The target is the conserved DNA-binding protein YbaB from Amycolatopsis: MDGQLRYRELTSALREIRDALTEVRGIADSPDGLIRATTDGHGRLLELELDPRIYRSSDSQALTTAIADTVHAAAEAAEAEIARIGGKLLTPSTGC

The starting binder is an antibody Fv: VH: EVQLQQSGPELVQPGASVKISCKTSGYTLTSNWIHWVKQSHGKSLEWIGGIYLNTGRTSYKQSFKDKATLTVDKSSSTAYMELNSLTSEDSAVYYCATAGFGYWGQGTLVTVSA VL: DILLTQSPAILSVSPGERVSFSCRASQSIDENLHWFQQRINGSPRLLIEYADELESGIPSRFSGSGSGTDFTLTINSVESEDIADYYCQQFDSSTVTFGSGTKLEIK

Folding the sequences together gives this model.
């Protein structure tokens, strides 16, 4: 009886963690607010938003650097969210 | 409505440190950066650096890297700037502002006196 | 780093006059130049973004122009409430620079 209840609780918690991890998104903005990047939990780029005002500059090297930095920052945010989910959703059970 | 509320004025001695707060409310989460600006008695505006509220990622003007430390408390949406090893040249009004600089805090006067 | 040079340091004009503020960048910054107003004991207030885009809520007597290295802020007909310091600013993706400012006085 107790073993069946504990098994159901464990499998439910694991499903919650799995579902939360598949939904992880990292989002970051550039310091000027003109670039937003969104990544998945693996750091893969899902979305890149560029404010039209970014095209008022002709410095393509500065633009590509800013985009790369923003994508990197989004991936770091995703890693932090994964760590938070792993720590919060996996509640300590009555040991082992 | 976006609002930035800064901590009150500080009177400190040379060699000490001071920590200034900037509490954000409203829609700052869309840009997620807070920038800090120094205004010296001579009315110059000088960018110190910025911090991304979500992750604590920072960007500093090179001349302030050893003077200022930017941090964030995400749970209270509050950005902080700590100034170390204060001298009379650090006496100024310090502002926080949103990304794009459309919203500014009211300023925090720091006075360093011997 | 980009240097922004504002001139003159002080402008003194009569109410109703047209006034222009100059900002010169040490290298081309395309249209990435912004203008701020700061009244006595106040925080800076954004007036113009990207050289010529008037911020919401700013009176239409303010306008901006320029590209590259030479930029101008213009007040068509100065009012007494325009007494303030005016700053230009450049902000690219990673660095921010302000000009030294121009003080507007009304005779």
């Amino acid at each position: 009886m107790d073993g069946q209840l504990r098994y159901r609780e464990l499998t439910s918690a694991l499903r919650e963690i799995r579902d939360a991890l598949t939904e992880v998104r990292g989002i970051a903005d550039s310091p000027d607010g003109l670039i937003r990047a969104t990544t998945d939990g693996h750091g893969r780029l899902l979305e890149l938003e560029l404010d039209p005002r970014i095209y008022r500059s002709s410095d393509s090297q500065a633009l590509t650097t800013a985009i790369a930095d923003t994508v990197h920052a989004a991936a770091e945010a995703a890693e932090a969210e994964i760590a938070r989910i792993g720590g919060k959703l996996l509640t300590p059970s009555t040991g082992c | 409505e976006v609002q930035l509320q800064q901590s009150g004025p500080e009177l400190v001695q040379p060699g000490a440190s001071v920590k200034i707060s900037c509490k954000t409310s409203g829609y700052t989460l869309t840009s997620n950066w807070i920038h800090w600006v120094k205004q010296s008695h001579g009315k110059s505006l000088e960018w110190i650096g910025g911090i991304y509220l979500n992750t604590g990622r920072t960007s500093y003007k090179q001349s302030f890297k050893d003077k200022a430390t930017l941090t964030v408390d995400k749970s209270s949406s509050t950005a902080y700037m700590e100034l170390n090893s204060l001298t009379s040249e650090d006496s100024a009004v310090y502002y926080c502002a949103t990304a794009g600089f459309g919203y500014w805090g009211q300023g925090t006067l720091v006075t360093v006196s011997a | 780093d980009i240097l922004l040079t504002q001139s003159p340091a002080i402008l003194s004009v009569s109410p109703g006059e047209r006034v222009s503020f100059s900002c010169r960048a040490s290298q081309s910054i395309d249209e990435n130049l912004h203008w701020f107003q700061q009244r006595i004991n106040g925080s800076p207030r954004l007036l113009i973004e990207y050289a010529d885009e008037l911020e919401s809520g700013i009176p239409s007597r303010f306008s901006g122009s320029g590209s590259g290295t030479d930029f101008t802020l213009t007040i068509n007909s100065v009012e007494s409430e325009d007494i303030a310091d005016y700053y230009c600013q450049q902000f690219d993706s990673s660095t921010v620079t302000f000009g030294s400012g121009t003080k507007l006085e009304i005779k």

Binder residues are marked HC (heavy chain) or LC (light chain), and residues without a prefix belong to the target. Numbering runs sequentially along each chain. All structures and outcomes here are computed, and none has been checked by experiment.

The site has two main parts. A strand and loop running from I27 to G33 face HC W33, HC H35 and HC Y52, while R53, R56, S57 and S58 face LC Y50 and several acidic LC residues. Helical A66, A73, E76 and A77 also meet the binder. Each candidate is made from the parent, the best design so far, and compared with it.

Q: What does LC S93A, in CDR-L3, do?

A: Predicted binding is about unchanged, so the parent stays. The serine rests against A66, whereas the alanine only grazes P31 and D32. Neither the hydroxyl nor the A66 contact seems to contribute much.

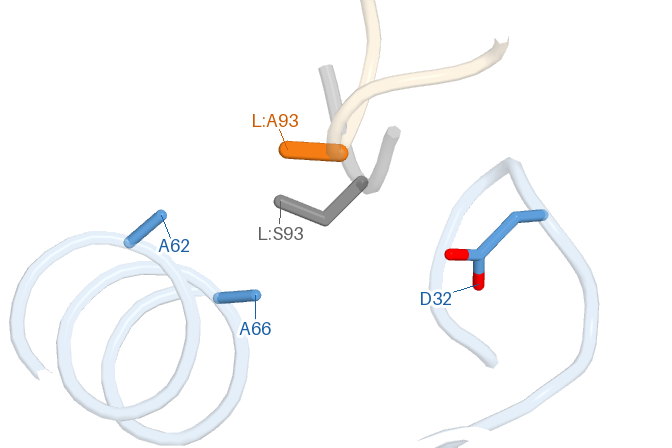
LC S93A is shown with the old side chain in gray, the new one in orange, and target D32, A62 and A66 in blue. These views use one predicted model apiece and draw its polar contacts as dashes; the text goes by what most predictions agree on, which may be fewer bonds.

Q: How does HC S31T fare in CDR-H1?

A: The predicted effect is neutral, and the edit is set aside. Threonine keeps the hydroxyl and adds a methyl group, and neither residue holds a steady target contact. Elsewhere, LC E53 stops leaning on R56, at no evident cost.

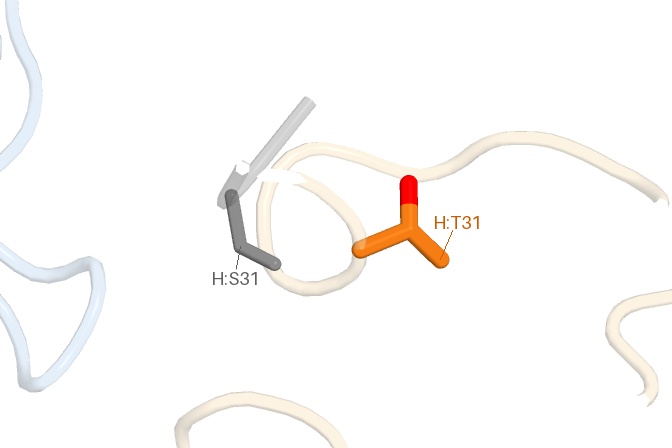
HC S31T is shown with the old binder laid onto the new pose and no target residue near enough to draw.

Q: What happens with LC F91L, in CDR-L3?

A: This candidate is predicted to bind more weakly and is dropped. The phenylalanine lies against P31 and D32, but with leucine the binder cannot be placed reliably. A shorter, branched side chain may fit this space poorly, though no dependable structure shows how.

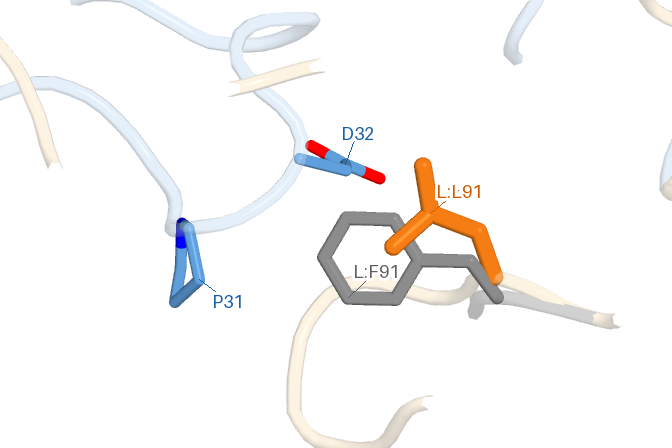
LC F91L is shown beside target P31 and D32.

Q: Does HC N54E, in CDR-H2, change anything?

A: Predicted binding stays about level, and the parent is retained. The asparagine brushes I27 and A77, while the longer, charged glutamate finds no lasting partner. LC E53 again loses its packing against R56. So marginal a contact apparently leaves little to lose.

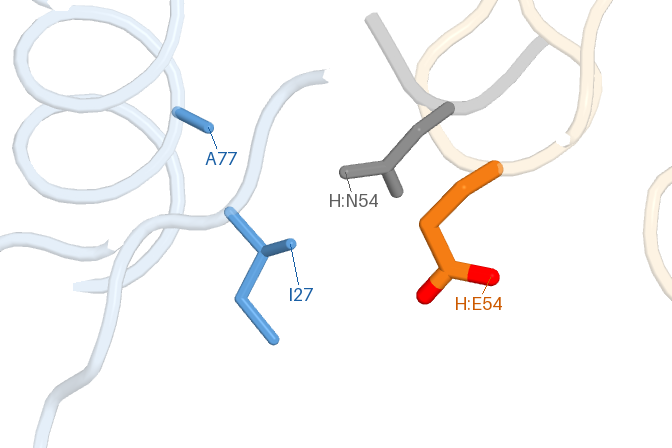
HC N54E is shown with target I27 and A77.

Q: What follows from HC A99L, in CDR-H3?

A: The predicted effect is negative, so the alanine stays. It sits just within reach of P31, D32 and G33, and the leucine version has no trustworthy pose. A plausible reading is that the target loop leaves little room for a larger side chain.

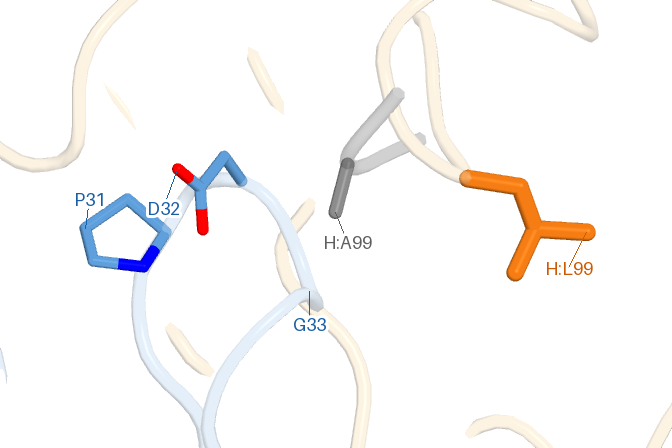
HC A99L is shown next to target P31, D32 and G33.

Q: And HC L29N, in CDR-H1?

A: The candidate is predicted to bind more tightly and becomes the parent. The leucine only skims D29 and R36, and the asparagine has no steady target contact. HC S31 now settles against D29, while HC R57 loses its salt bridge with E76. The benefit may be indirect, through the shape of CDR-H1.

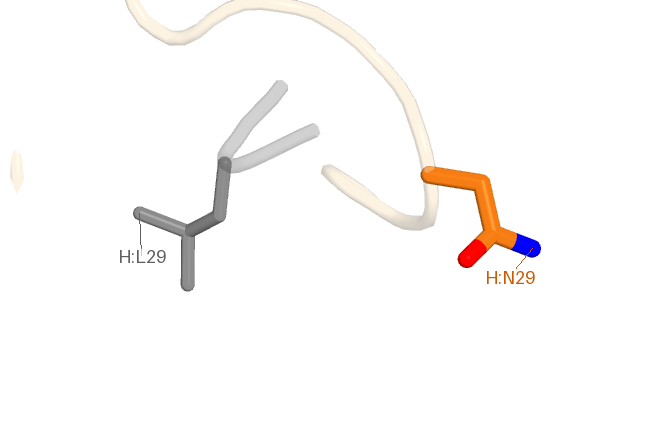
HC L29N is shown with the old binder laid onto the new pose and no target residue in drawing range.

Q: What comes of HC H35V, at the end of CDR-H1?

A: Much weaker binding is predicted, and the edit is discarded. The histidine both presses against P31 and hydrogen-bonds to its backbone. Valine is shorter and has no side-chain hydrogen-bonding group, which probably explains why no reliable pose emerges.

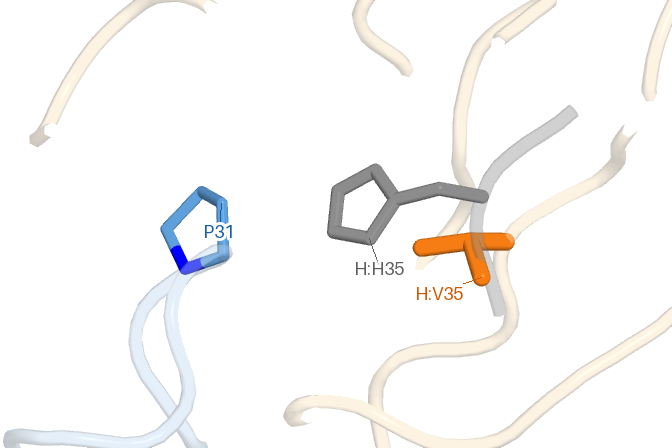
HC H35V is shown with target P31.

Q: How does LC F91R compare with the parent?

A: Its predicted effect is positive, and it is carried forward. The phenylalanine's contacts with P31 and D32 disappear, and the arginine makes no steady replacement. Elsewhere, LC E31 gains a backbone-to-backbone hydrogen bond with R56. The aromatic ring is evidently dispensable in this parent, but the contacts do not explain why arginine helps where leucine hurt.

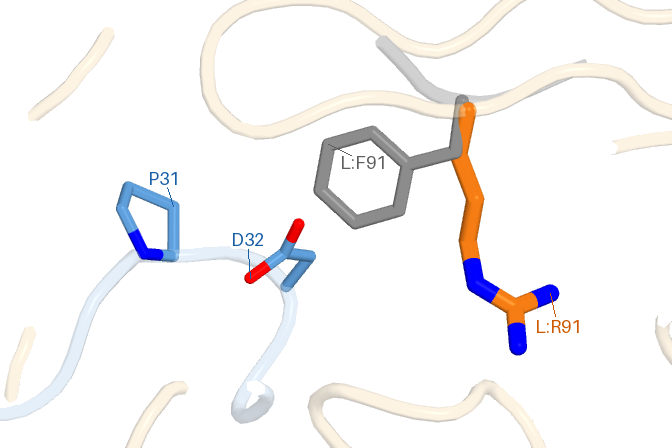
LC F91R is shown beside target P31 and D32.

Q: What does LC Y50D do in CDR-L2?

A: It is predicted to bind far more weakly, so the tyrosine remains. That residue lies against R53 and R56, and its backbone hydrogen-bonds to R56. Aspartate might seem a natural partner for arginines, yet the pose becomes unreliable. With acidic neighbours already present, the ring's broad surface is probably worth more than another charge.

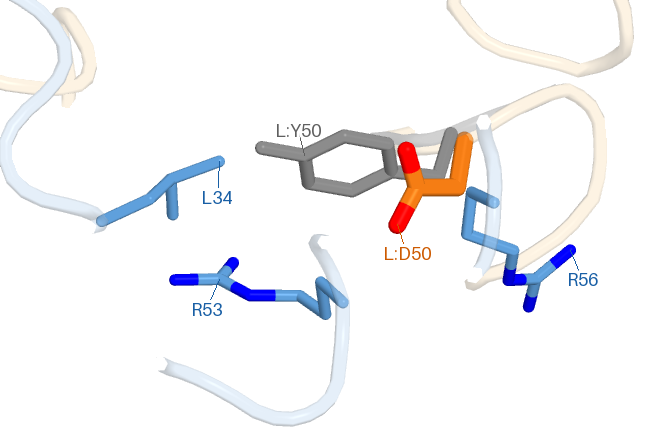
LC Y50D is shown on the earlier design's pose, with target L34, R53 and R56.

Q: What is the result of HC S31A?

A: The predicted effect is strongly negative, and the parent stands. Here the serine makes only glancing contact with D29, G33 and R36, yet the alanine version cannot be placed with confidence. Since threonine was tolerated in an earlier parent, the hydroxyl may matter, although the contacts show no clear role for it.

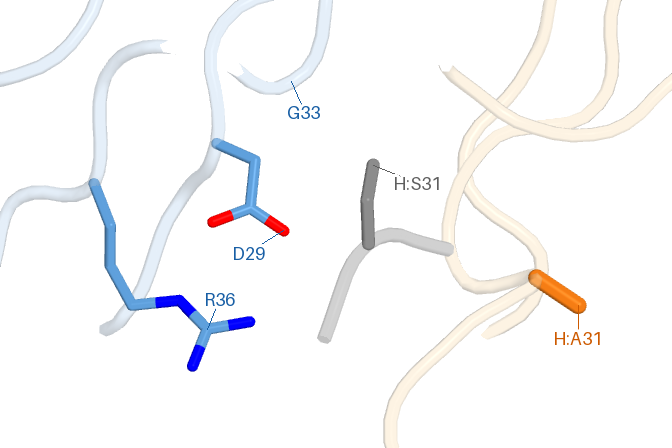
HC S31A is shown on the earlier design's pose, with target D29, G33 and R36.

Q: Where does HC T30Y, also in CDR-H1, lead?

A: Binding is predicted to be much weaker, and the edit is not kept. The threonine just reaches R36, whereas the tyrosine lies against I27 and the pose shifts. HC Y52 now meets A73, HC T55 meets E76, and HC R57 forms a salt bridge with D69. However, HC W33 loses its packing on D29 and its hydrogen bonds to the D29 and S30 backbone. The new contacts apparently cannot replace that grip.

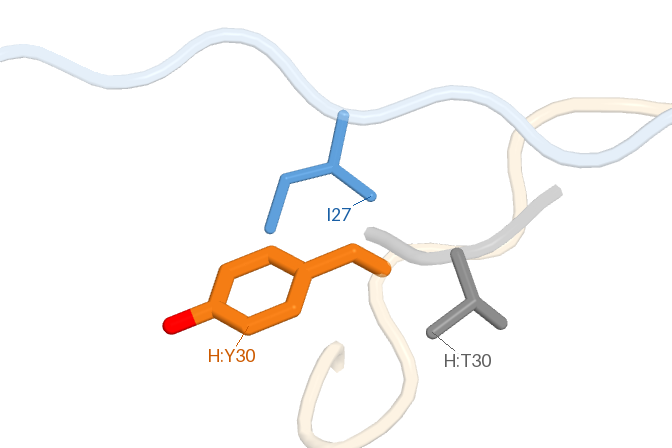
HC T30Y is shown near target I27, with the old binder laid onto the new pose.

Q: What about LC N32Q, in CDR-L1?

A: Tighter binding is predicted, making this the new parent. The asparagine has no steady target contact, while the glutamine rests against S57. Its extra methylene probably supplies the reach while preserving the polar amide.

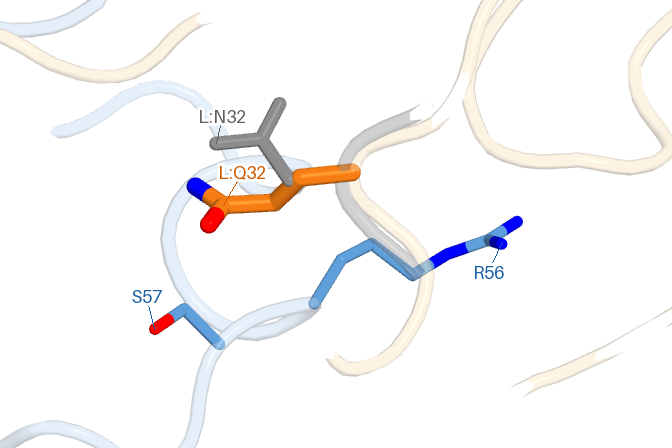
LC N32Q is shown with target R56 and S57.

Q: Does LC D92S, in CDR-L3, make a difference?

A: Hardly any is predicted, and the parent is unchanged. Both aspartate and serine only graze D32. Removing an acid near another acid could relieve repulsion, but this pair may be too loosely associated for that to count.

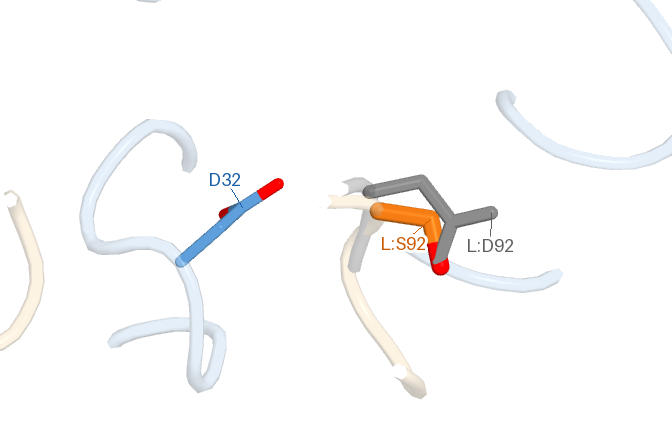
LC D92S is shown near target D32.

Q: How does HC Y52D, in CDR-H2, turn out?

A: This candidate is predicted to bind more tightly and takes over as parent. The tyrosine lies against A28 and D29 and hydrogen-bonds to both the backbone and side chain of D29. The aspartate keeps only the backbone bond and brings a like charge close to D29. Meanwhile, HC N32 gains hydrogen bonds to D29 and HC S31 meets G33, though HC W33 loses its bond to the S30 backbone. Removing the ring may let CDR-H1 settle closer, outweighing the repulsion.

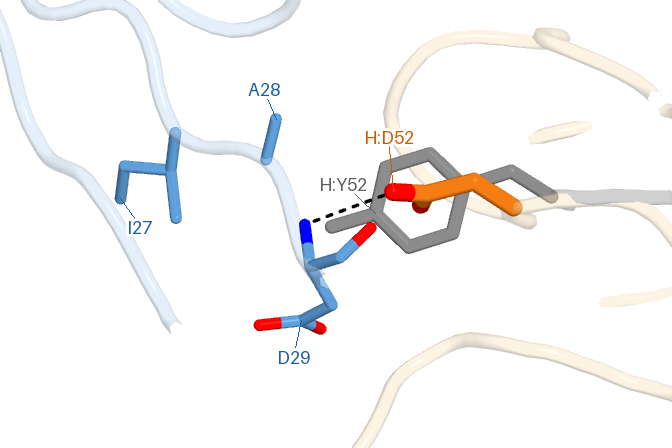
HC Y52D is shown with target I27, A28 and D29.

Q: What does HC T55I bring to CDR-H2?

A: The predicted effect is about nil, so the threonine stays. It touches A28, and the more hydrophobic isoleucine reaches A73 and A77 as well. Additional contact with these alanines does not appear to buy anything.

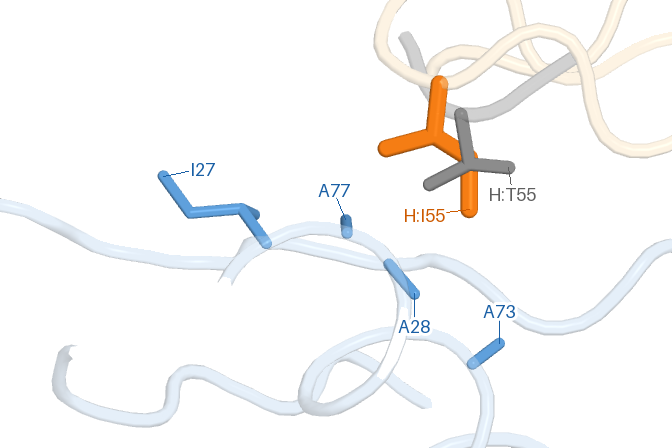
HC T55I is shown with target I27, A28, A73 and A77.

Q: What happens with HC N32D, in CDR-H1?

A: Weaker binding is predicted, and the edit is left behind. The asparagine hydrogen-bonds to D29 through both its backbone and its side chain. Aspartate keeps only the backbone bond and puts another negative charge near D29, where HC D52 already sits. Trading a hydrogen-bond donor for a repelling charge is the likely cost.

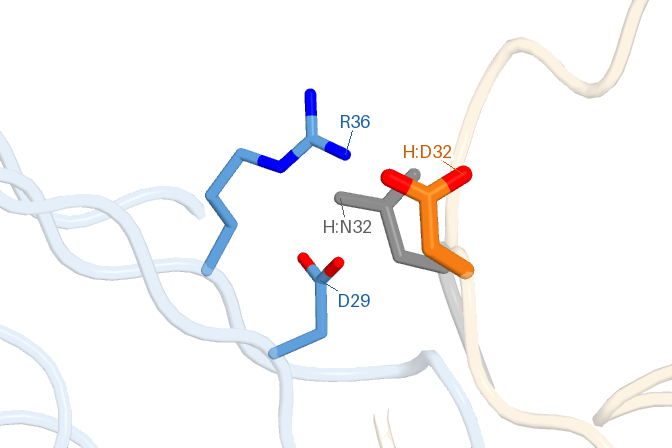
HC N32D is shown with target D29 and R36.

Q: How does LC E53T fare in CDR-L2?

A: Predicted binding is much the same, and the parent is kept. The glutamate forms salt bridges with R53 and R56 and leans on R56, while the threonine offers just a hydrogen bond to R56. LC E31 also loses its backbone bond with R56. Neighbouring acids may be enough to satisfy these arginines.

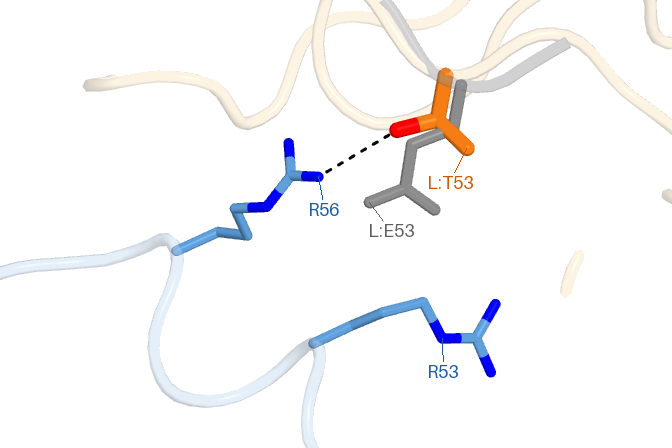
LC E53T is shown with target R53 and R56.

The best design carries HC L29N + HC Y52D + LC N32Q + LC F91R. It has a confidently modelled interface and is predicted to bind much more tightly than the start.

Its sequence is: VH: EVQLQQSGPELVQPGASVKISCKTSGYTNTSNWIHWVKQSHGKSLEWIGGIDLNTGRTSYKQSFKDKATLTVDKSSSTAYMELNSLTSEDSAVYYCATAGFGYWGQGTLVTVSA VL: DILLTQSPAILSVSPGERVSFSCRASQSIDEQLHWFQQRINGSPRLLIEYADELESGIPSRFSGSGSGTDFTLTINSVESEDIADYYCQQRDSSTVTFGSGTKLEIK

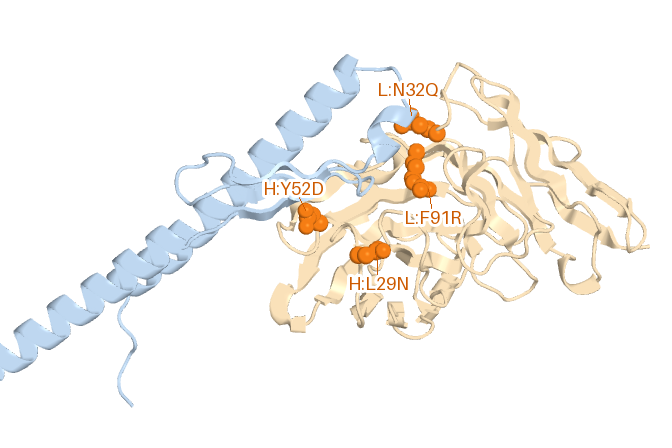
The final complex is shown with the target in pale blue, the binder in pale orange and the changed side chains as orange spheres.

The predictions favor a binder that holds both parts of this site. At D29 to P31, they favor the rings of HC W33 and HC H35, which combine close packing with hydrogen bonds to the target backbone. Around these, they favor an amide donor at HC 32, a hydroxyl at HC 31, and compact residues at HC 30 and HC 99. Aspartate is preferred to tyrosine at HC 52, while asparagine at HC 29 and arginine at LC 91 help without steady target contact.

At R53 to S58, the modelled interface rests on aromatic LC Y50, surrounded by acidic LC E31, LC E49, LC D52 and LC E53, the last of which is replaceable. LC D30 hydrogen-bonds to S58, and glutamine at LC 32 reaches S57. The predictions disfavor stripping the rings from HC 35 or LC 50, adding bulk at HC 30 or HC 99, and placing alanine at HC 31, leucine at LC 91 or an acid at HC 32.